# How a two-helix minibinder meets a MerR-type protein

The target is an HTH merR-type domain-containing protein from Actinomyces. Proteins of the MerR family typically bind DNA through a helix-turn-helix domain and pair up through a long helix.

Target sequence: MTNATIPGSEPDDVRLREALRLVTVPPSDDIGPEGWPDATGWDIATTAHRLGISAHTLRYYERIGLVRVGRDASGYRRYDAAAVRRLVFLTRMRTSGMTISDLQRYVDMIEAGRDTVLERLAMLTEHRSVLHTRIDELRLALAATEHKIAAYTRELEEQATTHNIDTDKENPS

The binder is a 66-residue minibinder with two helices joined by a loop.

Starting design: GAAEAVREMKEARRIFLDYVRERKESGKPLTEAQAKKSLRLQRAYVRAYKIARAETFKFKLRELLN

Modelled complex:
Amino acid sequence: MTNATIPGSEPDDVRLREALRLVTVPPSDDIGPEGWPDATGWDIATTAHRLGISAHTLRYYERIGLVRVGRDASGYRRYDAAAVRRLVFLTRMRTSGMTISDLQRYVDMIEAGRDTVLERLAMLTEHRSVLHTRIDELRLALAATEHKIAAYTRELEEQATTHNIDTDKENPS
Amino acid sequence: GAAEAVREMKEARRIFLDYVRERKESGKPLTEAQAKKSLRLQRAYVRAYKIARAETFKFKLRELLN
Repeated sequence: MTNATIPGSEPDDVRLREALRLVTVPPSDDIGPEGWPDATGWDIATTAHRLGISAHTLRYYERIGLVRVGRDASGYRRYDAAAVRRLVFLTRMRTSGMTISDLQRYVDMIEAGRDTVLERLAMLTEHRSVLHTRIDELRLALAATEHKIAAYTRELEEQATTHNIDTDKENPS
Repeated sequence: GAAEAVREMKEARRIFLDYVRERKESGKPLTEAQAKKSLRLQRAYVRAYKIARAETFKFKLRELLN
């Protein structure tokens, strides 16, 4: 995967590149170089930190049945790779607009087995449409912004050319 | 145009989702024929949706630029 490089950016401006990284926050599923938990799993604090969600939210997801969480010998929560993978999915779906109720229905259908595959397909087909609508709204907003940027850039270029010509003002406003 | 494409997409959506509901209400596993029909209806909806999405985007973009 090629890292995104902004064409025409200021040469060798480390501060600009760092600022752009801060604006483009990494995806919540960015686990970093350590990757996924091993067979023993992560504790709740590590999981919260790595996934960028609160420990309160992790407990809540378990309480309402969205994720199954194991316990270690001392009784503390341990999040194995399957639990973390489920949590990454849930976080992405929540961010993209699925309600908690929708996610509970989806998880319940998974647990009920293969007889619910058609219903799961229908739910995700609908959600894909919702996502496309949001993407297109953002694309329209970007087009509007680019249109205005071009217009104002042209306006300033005209003002700079008129000013640099240093001609008399035959037709003042 | 965009309105016609949207109407066709909504009809395909209704047909697909009605069939999903019917299968859920039956309480029985899908037969091979029902799985094939489900996929055919889903594909028709997805195709109509893609057309409606493209037409709607073009319409809104033209309004924006005018």

The site lies on helical parts of the target, between D115 and H147. It mixes small and greasy residues (L118, L121, A122, L140, A143, A144) with charged and polar ones (E119, T125, E126, R128, S129, H132, D136, R139). Every structure and outcome here is computed, not measured: the effects come from a structure prediction model's score for the interface, and no experiment has confirmed them. At the outset the model does not settle on a reliable placement for the binder, so early results come without dependable contacts.

## Y45K

What happens when Y45, in the binder's helix 2, becomes lysine? The substitution trades an aromatic ring with a hydroxyl for a flexible, positively charged chain.

Prediction: the effect is negative, and the starting design remains the best design so far. Neither version has a dependable pose, so no contact can explain the drop. Losing the aromatic ring may matter, but that is only an inference from the chemistry.

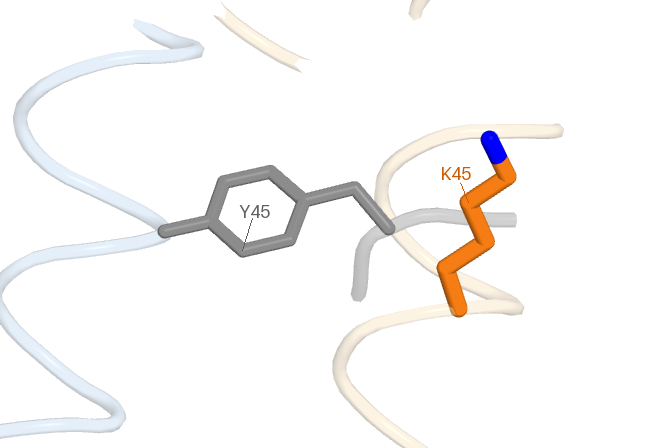
Close-up of Y45K, with the old side chain in gray and the new one in orange, the old binder laid onto the new pose; no target residue (these would be blue) is close enough to be drawn. Only one of the repeated predictions is pictured each time, with dashes for its possible hydrogen bonds; the discussion ignores those that don't recur across predictions.

## V20E

V20 sits in the binder's helix 1. Does a negatively charged glutamate serve better there than a small, greasy valine?

Prediction: V20E is disfavored by the calculation, and V20 stays. The model places neither side chain reliably against the target. Glutamate is both larger and charged, and either property could be the problem; this result cannot separate them.

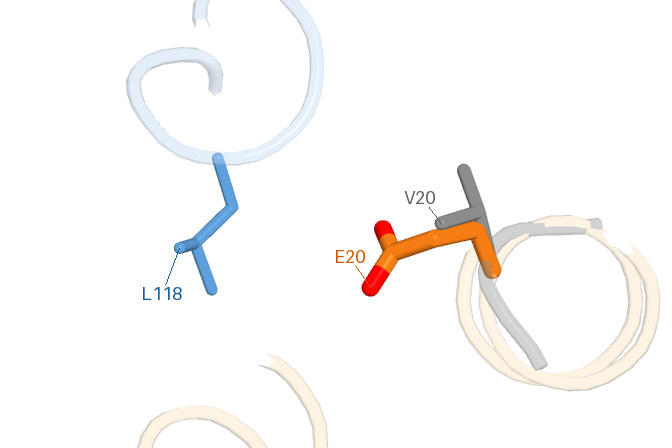
Close-up of V20E, the old binder laid onto the new pose, with target residue L118 drawn.

## L30M

L30 lies in the loop between the binder's helices. Can methionine, also greasy but more flexible, replace it?

Prediction: the effect is neutral, so the substitution is not carried forward. With no trustworthy contacts before or after, the structures add little. A likely reason for the small response is that the two side chains are similar in size and polarity.

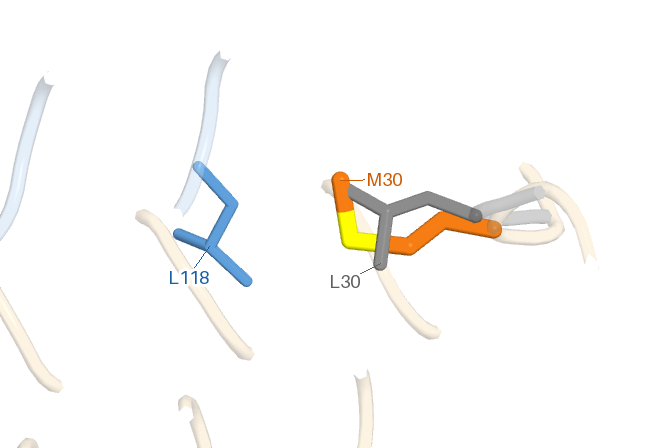
Close-up of L30M, with target residue L118 drawn.

## S38N

Near the start of the binder's helix 2 is S38, a small polar residue. What does the bulkier amide of asparagine do in its place?

Prediction: negative. The best design so far keeps S38. Both residues are polar, so the added size is a possible cause, though the uncertain poses offer no contact to support it.

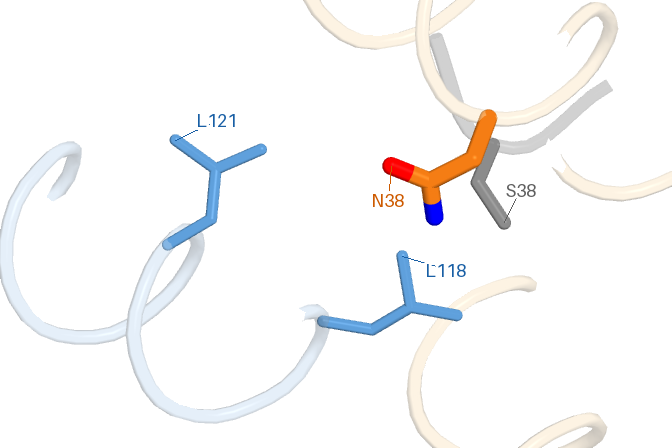
Close-up of S38N, with target residues L118 and L121 drawn.

## F57G

F57 is in the second half of the binder's helix 2. What if its whole aromatic side chain is removed by a change to glycine?

Prediction: the calculation disfavors F57G, and the phenylalanine is retained. Glycine has no side chain to pack with and also tends to loosen helices. Either effect could contribute, and without a reliable pose the contacts cannot say which.

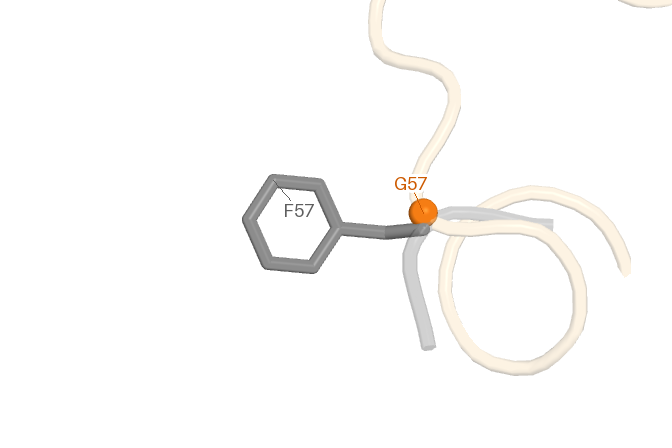
Close-up of F57G, the old binder laid onto the new pose; no target residue is close enough to be drawn.

## F16K

How does helix 1 of the binder respond when F16, a large greasy residue, is exchanged for positively charged lysine?

Prediction: the effect is negative, leaving the best design so far unchanged. The side chain loses its aromatic ring and gains a charge, which would suit a greasy contact poorly. That remains an inference, because neither pose is dependable.

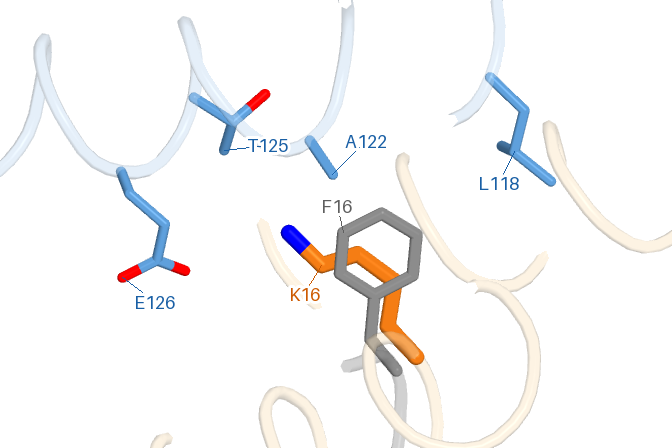
Close-up of F16K, with target residues L118, A122, T125 and E126 drawn.

## L61Y

L61 sits late in the binder's helix 2. Would tyrosine, with its larger ring and a hydroxyl, improve on leucine?

Prediction: no real change, so L61 stays. The model gives no reliable contact for either residue, and the neutral result has no structural explanation here.

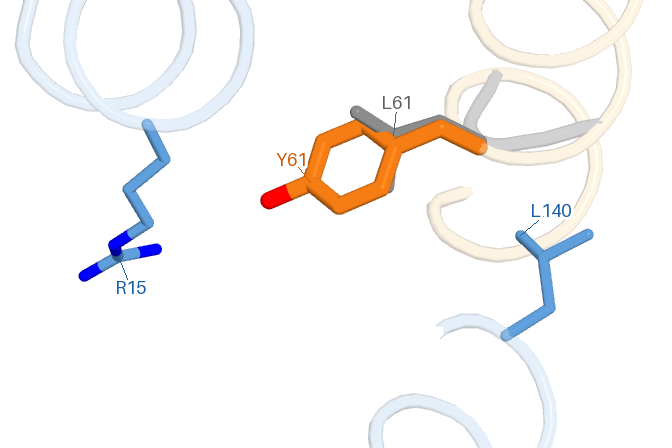
Close-up of L61Y, the old binder laid onto the new pose, with target residues R15 and L140 drawn.

## L30H

The binder's loop position comes up again: can L30 become histidine, a ring that is more polar than leucine?

Prediction: the effect is again about neutral, as with L30M, and the leucine is kept. Since the binder's placement is still unsettled, this tolerance may say little about how the loop would behave in a well-defined interface.

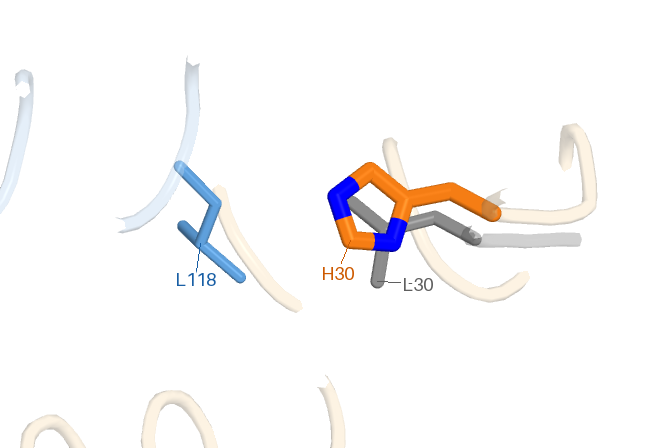
Close-up of L30H, with target residue L118 drawn.

## L65D

L65 is the next-to-last residue of the binder, at the end of helix 2. What follows from replacing this greasy side chain with negatively charged aspartate?

Prediction: positive. L65D is carried forward and becomes the best design so far. The model now arrives at a usable pose, yet D65 itself holds no steady contact with the target. The gain therefore cannot be credited to a new bond at this position, and the contacts leave it unexplained.

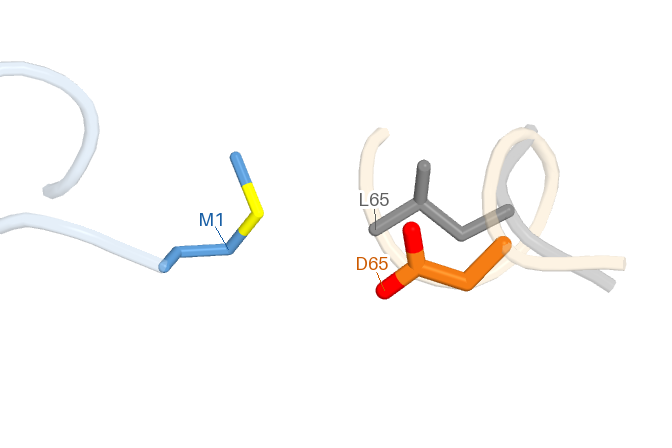
Close-up of L65D, the old binder laid onto the new pose, with target residue M1 drawn.

## Y49F

Y49 faces the target from the middle of the binder's helix 2. What happens if its hydroxyl is removed and the ring kept?

Prediction: strongly positive, and Y49F joins L65D in the best design so far. Before the change, the Y49 side chain hydrogen-bonds to the backbone of the target's S129 and packs against S129 and H132. Afterward F49 gives up that bond but keeps both packing contacts. Elsewhere, the binder's Y45 loses a hydrogen bond to the target's E126.

The improvement comes despite fewer listed hydrogen bonds. One inference is that this spot suits a purely greasy ring better than one carrying a polar group.

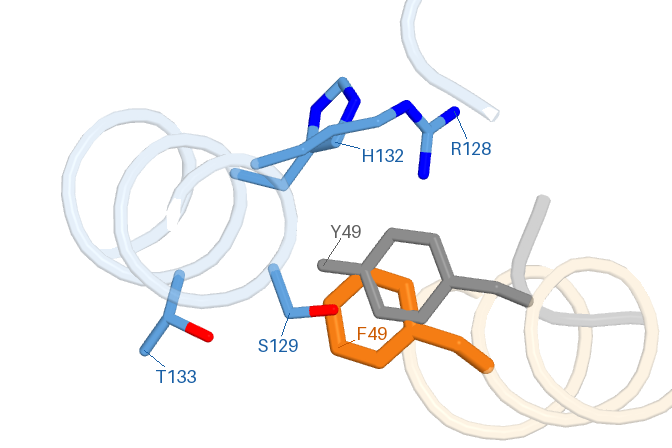
Close-up of Y49F, with target residues R128, S129, H132 and T133 drawn.

## V20Y

With the pose now defined, can V20 in the binder's helix 1 grow into a tyrosine?

Prediction: the effect is strongly negative, so V20 remains. In the best design so far, valine nestles against L118, E119 and A122 of the target. With tyrosine the model no longer finds a dependable pose. The much larger side chain probably does not fit where the small valine does, which is also compatible with the earlier loss from V20E.

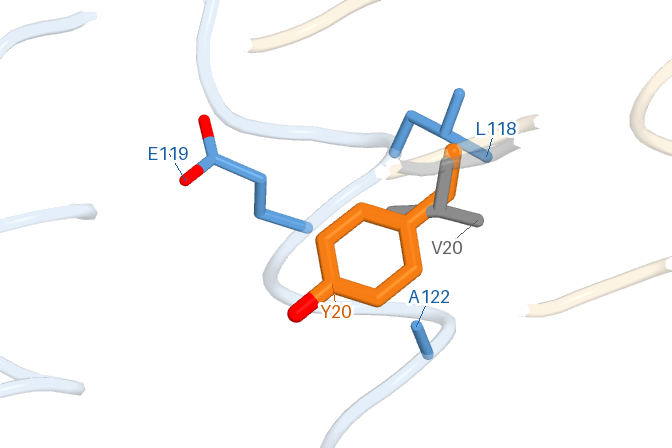
Close-up of V20Y, the variant laid onto the earlier design's pose, with target residues L118, E119 and A122 drawn.

## F49L

Is a ring needed at position 49 of the binder, or is any greasy side chain enough? Leucine puts that to the test.

Prediction: F49L is disfavored by the calculation, and F49 stays. Phenylalanine packs against the target's S129 and H132, while leucine reaches only S129. Other contacts shift too: the binder's L17 loses its packing on E126, R53 loses its packing on D136, and Y45 exchanges a hydrogen bond to S129 for one to E126.

The likeliest reason is the loss of the flat aromatic surface beside H132, although the wider rearrangement may contribute.

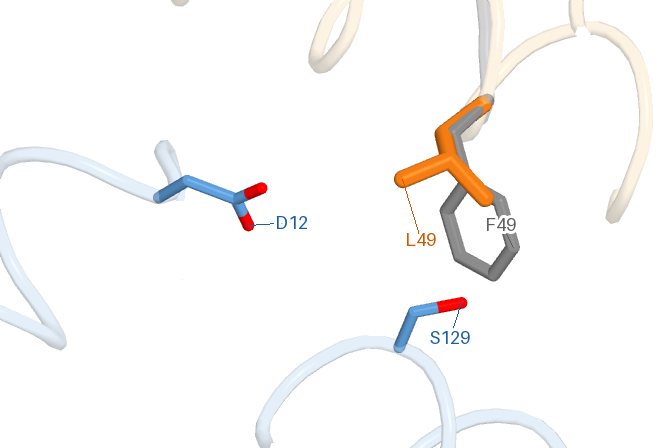
Close-up of F49L, the old binder laid onto the new pose, with target residues D12 and S129 drawn.

## Q42F

Q42 lies in the binder's helix 2, one turn before Y45. Would a large greasy phenylalanine outdo the polar glutamine?

Prediction: strongly negative; the glutamine is kept. Q42 packs on the target's L121 and hydrogen-bonds to T125. F42 packs on both residues but cannot make that side-chain hydrogen bond. Y45 of the binder gains a hydrogen bond to E126, which evidently does not compensate in the prediction. The lost polar contact with T125 is a plausible cause.

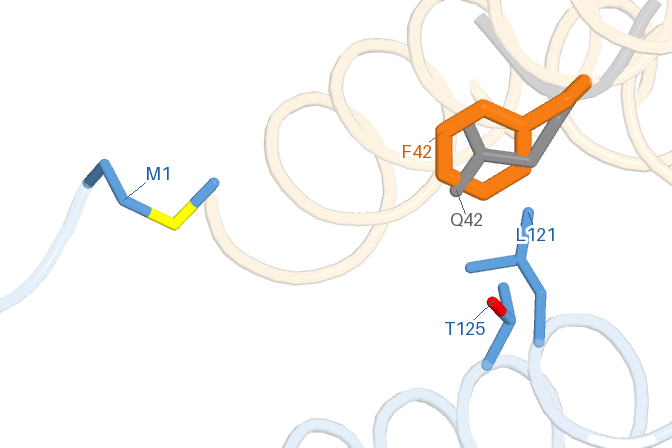
Close-up of Q42F, with target residues M1, L121 and T125 drawn.

## F57L

Removing the side chain of the binder's F57 has already been examined. Can leucine, which is still greasy, stand in for the ring?

Prediction: the effect is strongly negative, and F57 is retained. The phenylalanine packs on D136, R139 and L140 of the target; leucine keeps D136 and L140 but loses R139. Leucine is smaller and has no ring, so reduced coverage is a reasonable inference. F57G, which removes even more, is disfavored as well.

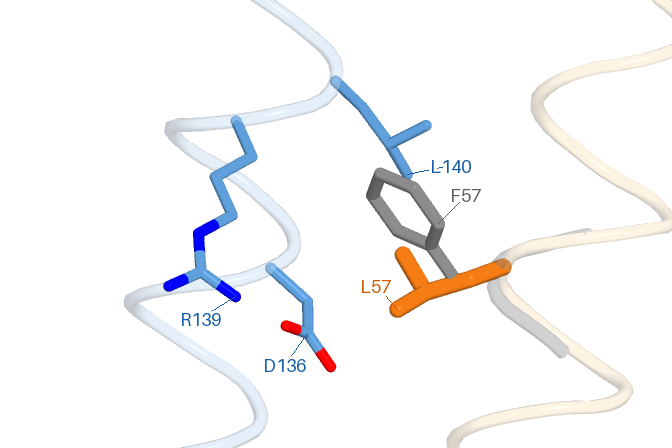
Close-up of F57L, with target residues D136, R139 and L140 drawn.

## K50E

K50, next to F49 in the binder's helix 2, is positively charged. What does reversing its charge to glutamate do?

Prediction: positive, and K50E is carried forward in the best design so far. K50 has no steady contact with the target, whereas E50 forms a salt bridge with the target's R128. The binder's F16 also gains packing on T125. Opposite charges attract, so the new pairing with R128 is the probable reason.

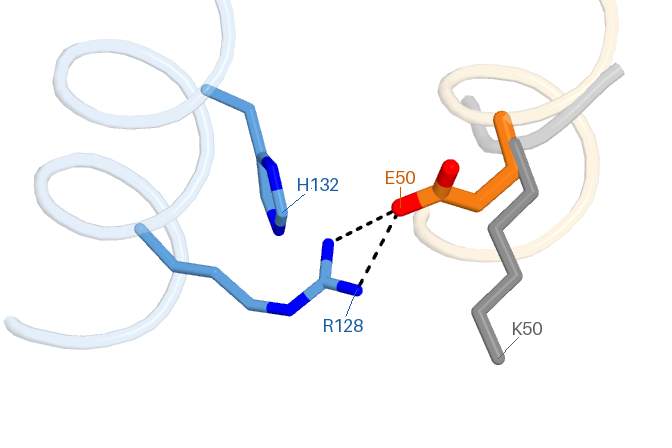
Close-up of K50E, with target residues R128 and H132 drawn.

## L30K

In the binder's loop, can L30 take on a long, positively charged side chain now that the pose is defined?

Prediction: negative, so L30 stays. Both leucine and lysine pack against the target's L118, and the binder's L64 even gains a contact with L140. The contact list therefore does not account for the loss. A charge beside greasy L118 may be less suitable, though the neutral result for L30H, obtained before the pose settled, urges caution.

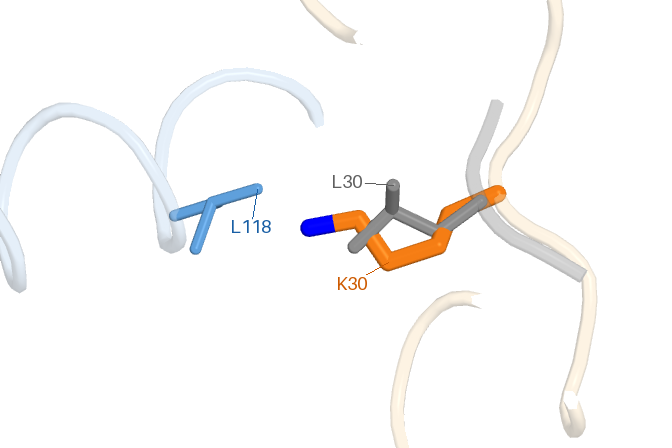
Close-up of L30K, with target residue L118 drawn.

## The best design overall: L65D/Y49F/K50E

Three substitutions accumulate, and the combined predicted effect relative to the starting design is strongly positive. The model now gives a confident interface.

Final design: GAAEAVREMKEARRIFLDYVRERKESGKPLTEAQAKKSLRLQRAYVRAFEIARAETFKFKLRELDN

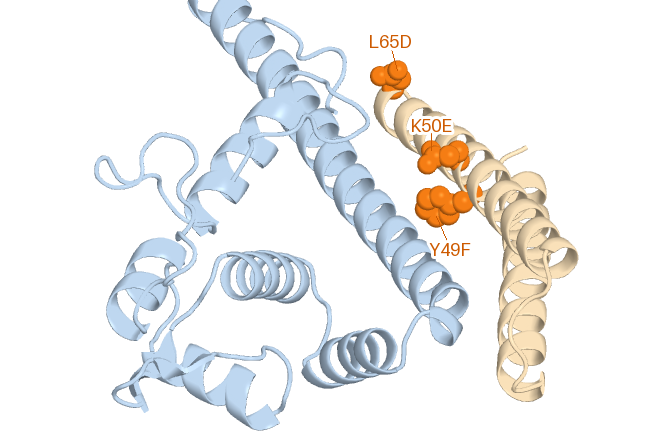
The whole final complex, with the target in pale blue, the binder in pale orange, and the side chains that differ from the start shown as orange spheres.

## What this target wants from a binder

The predictions favor a binder that lays both helices along the target's helical surface, with greasy contacts at its core and matched charges around them.

On the binder's helix 2, positions 49 and 57 call for phenylalanine. F49 covers the target's S129 and H132, and F57 covers D136, R139 and L140; leucine is disfavored at both. Position 42 favors glutamine, which reaches T125 while packing on L121. Y45 packs on T125 and hydrogen-bonds to E126 and S129, and lysine is a poor substitute.

On helix 1, position 20 favors a small greasy residue beside L118, E119 and A122; both larger replacements tried there are disfavored. F16 packs on A122 and T125, where lysine fares worse. In the loop, leucine against L118 is a sound choice, but the evidence on alternatives is mixed.

Charge should complement the target. E50 pairs with R128, and the final model also pairs the binder's R13 with E126, K24 with E119, and R53 with D136. Those last three pairings are never tested by substitution, so their individual importance is unknown. The benefit of D65 is predicted but unexplained.

What to avoid, on these predictions, is bulk at position 20, loss of the rings at 49 and 57, and replacement of the polar side chain at 42 with a greasy one. Whether the final design binds in reality remains an open question.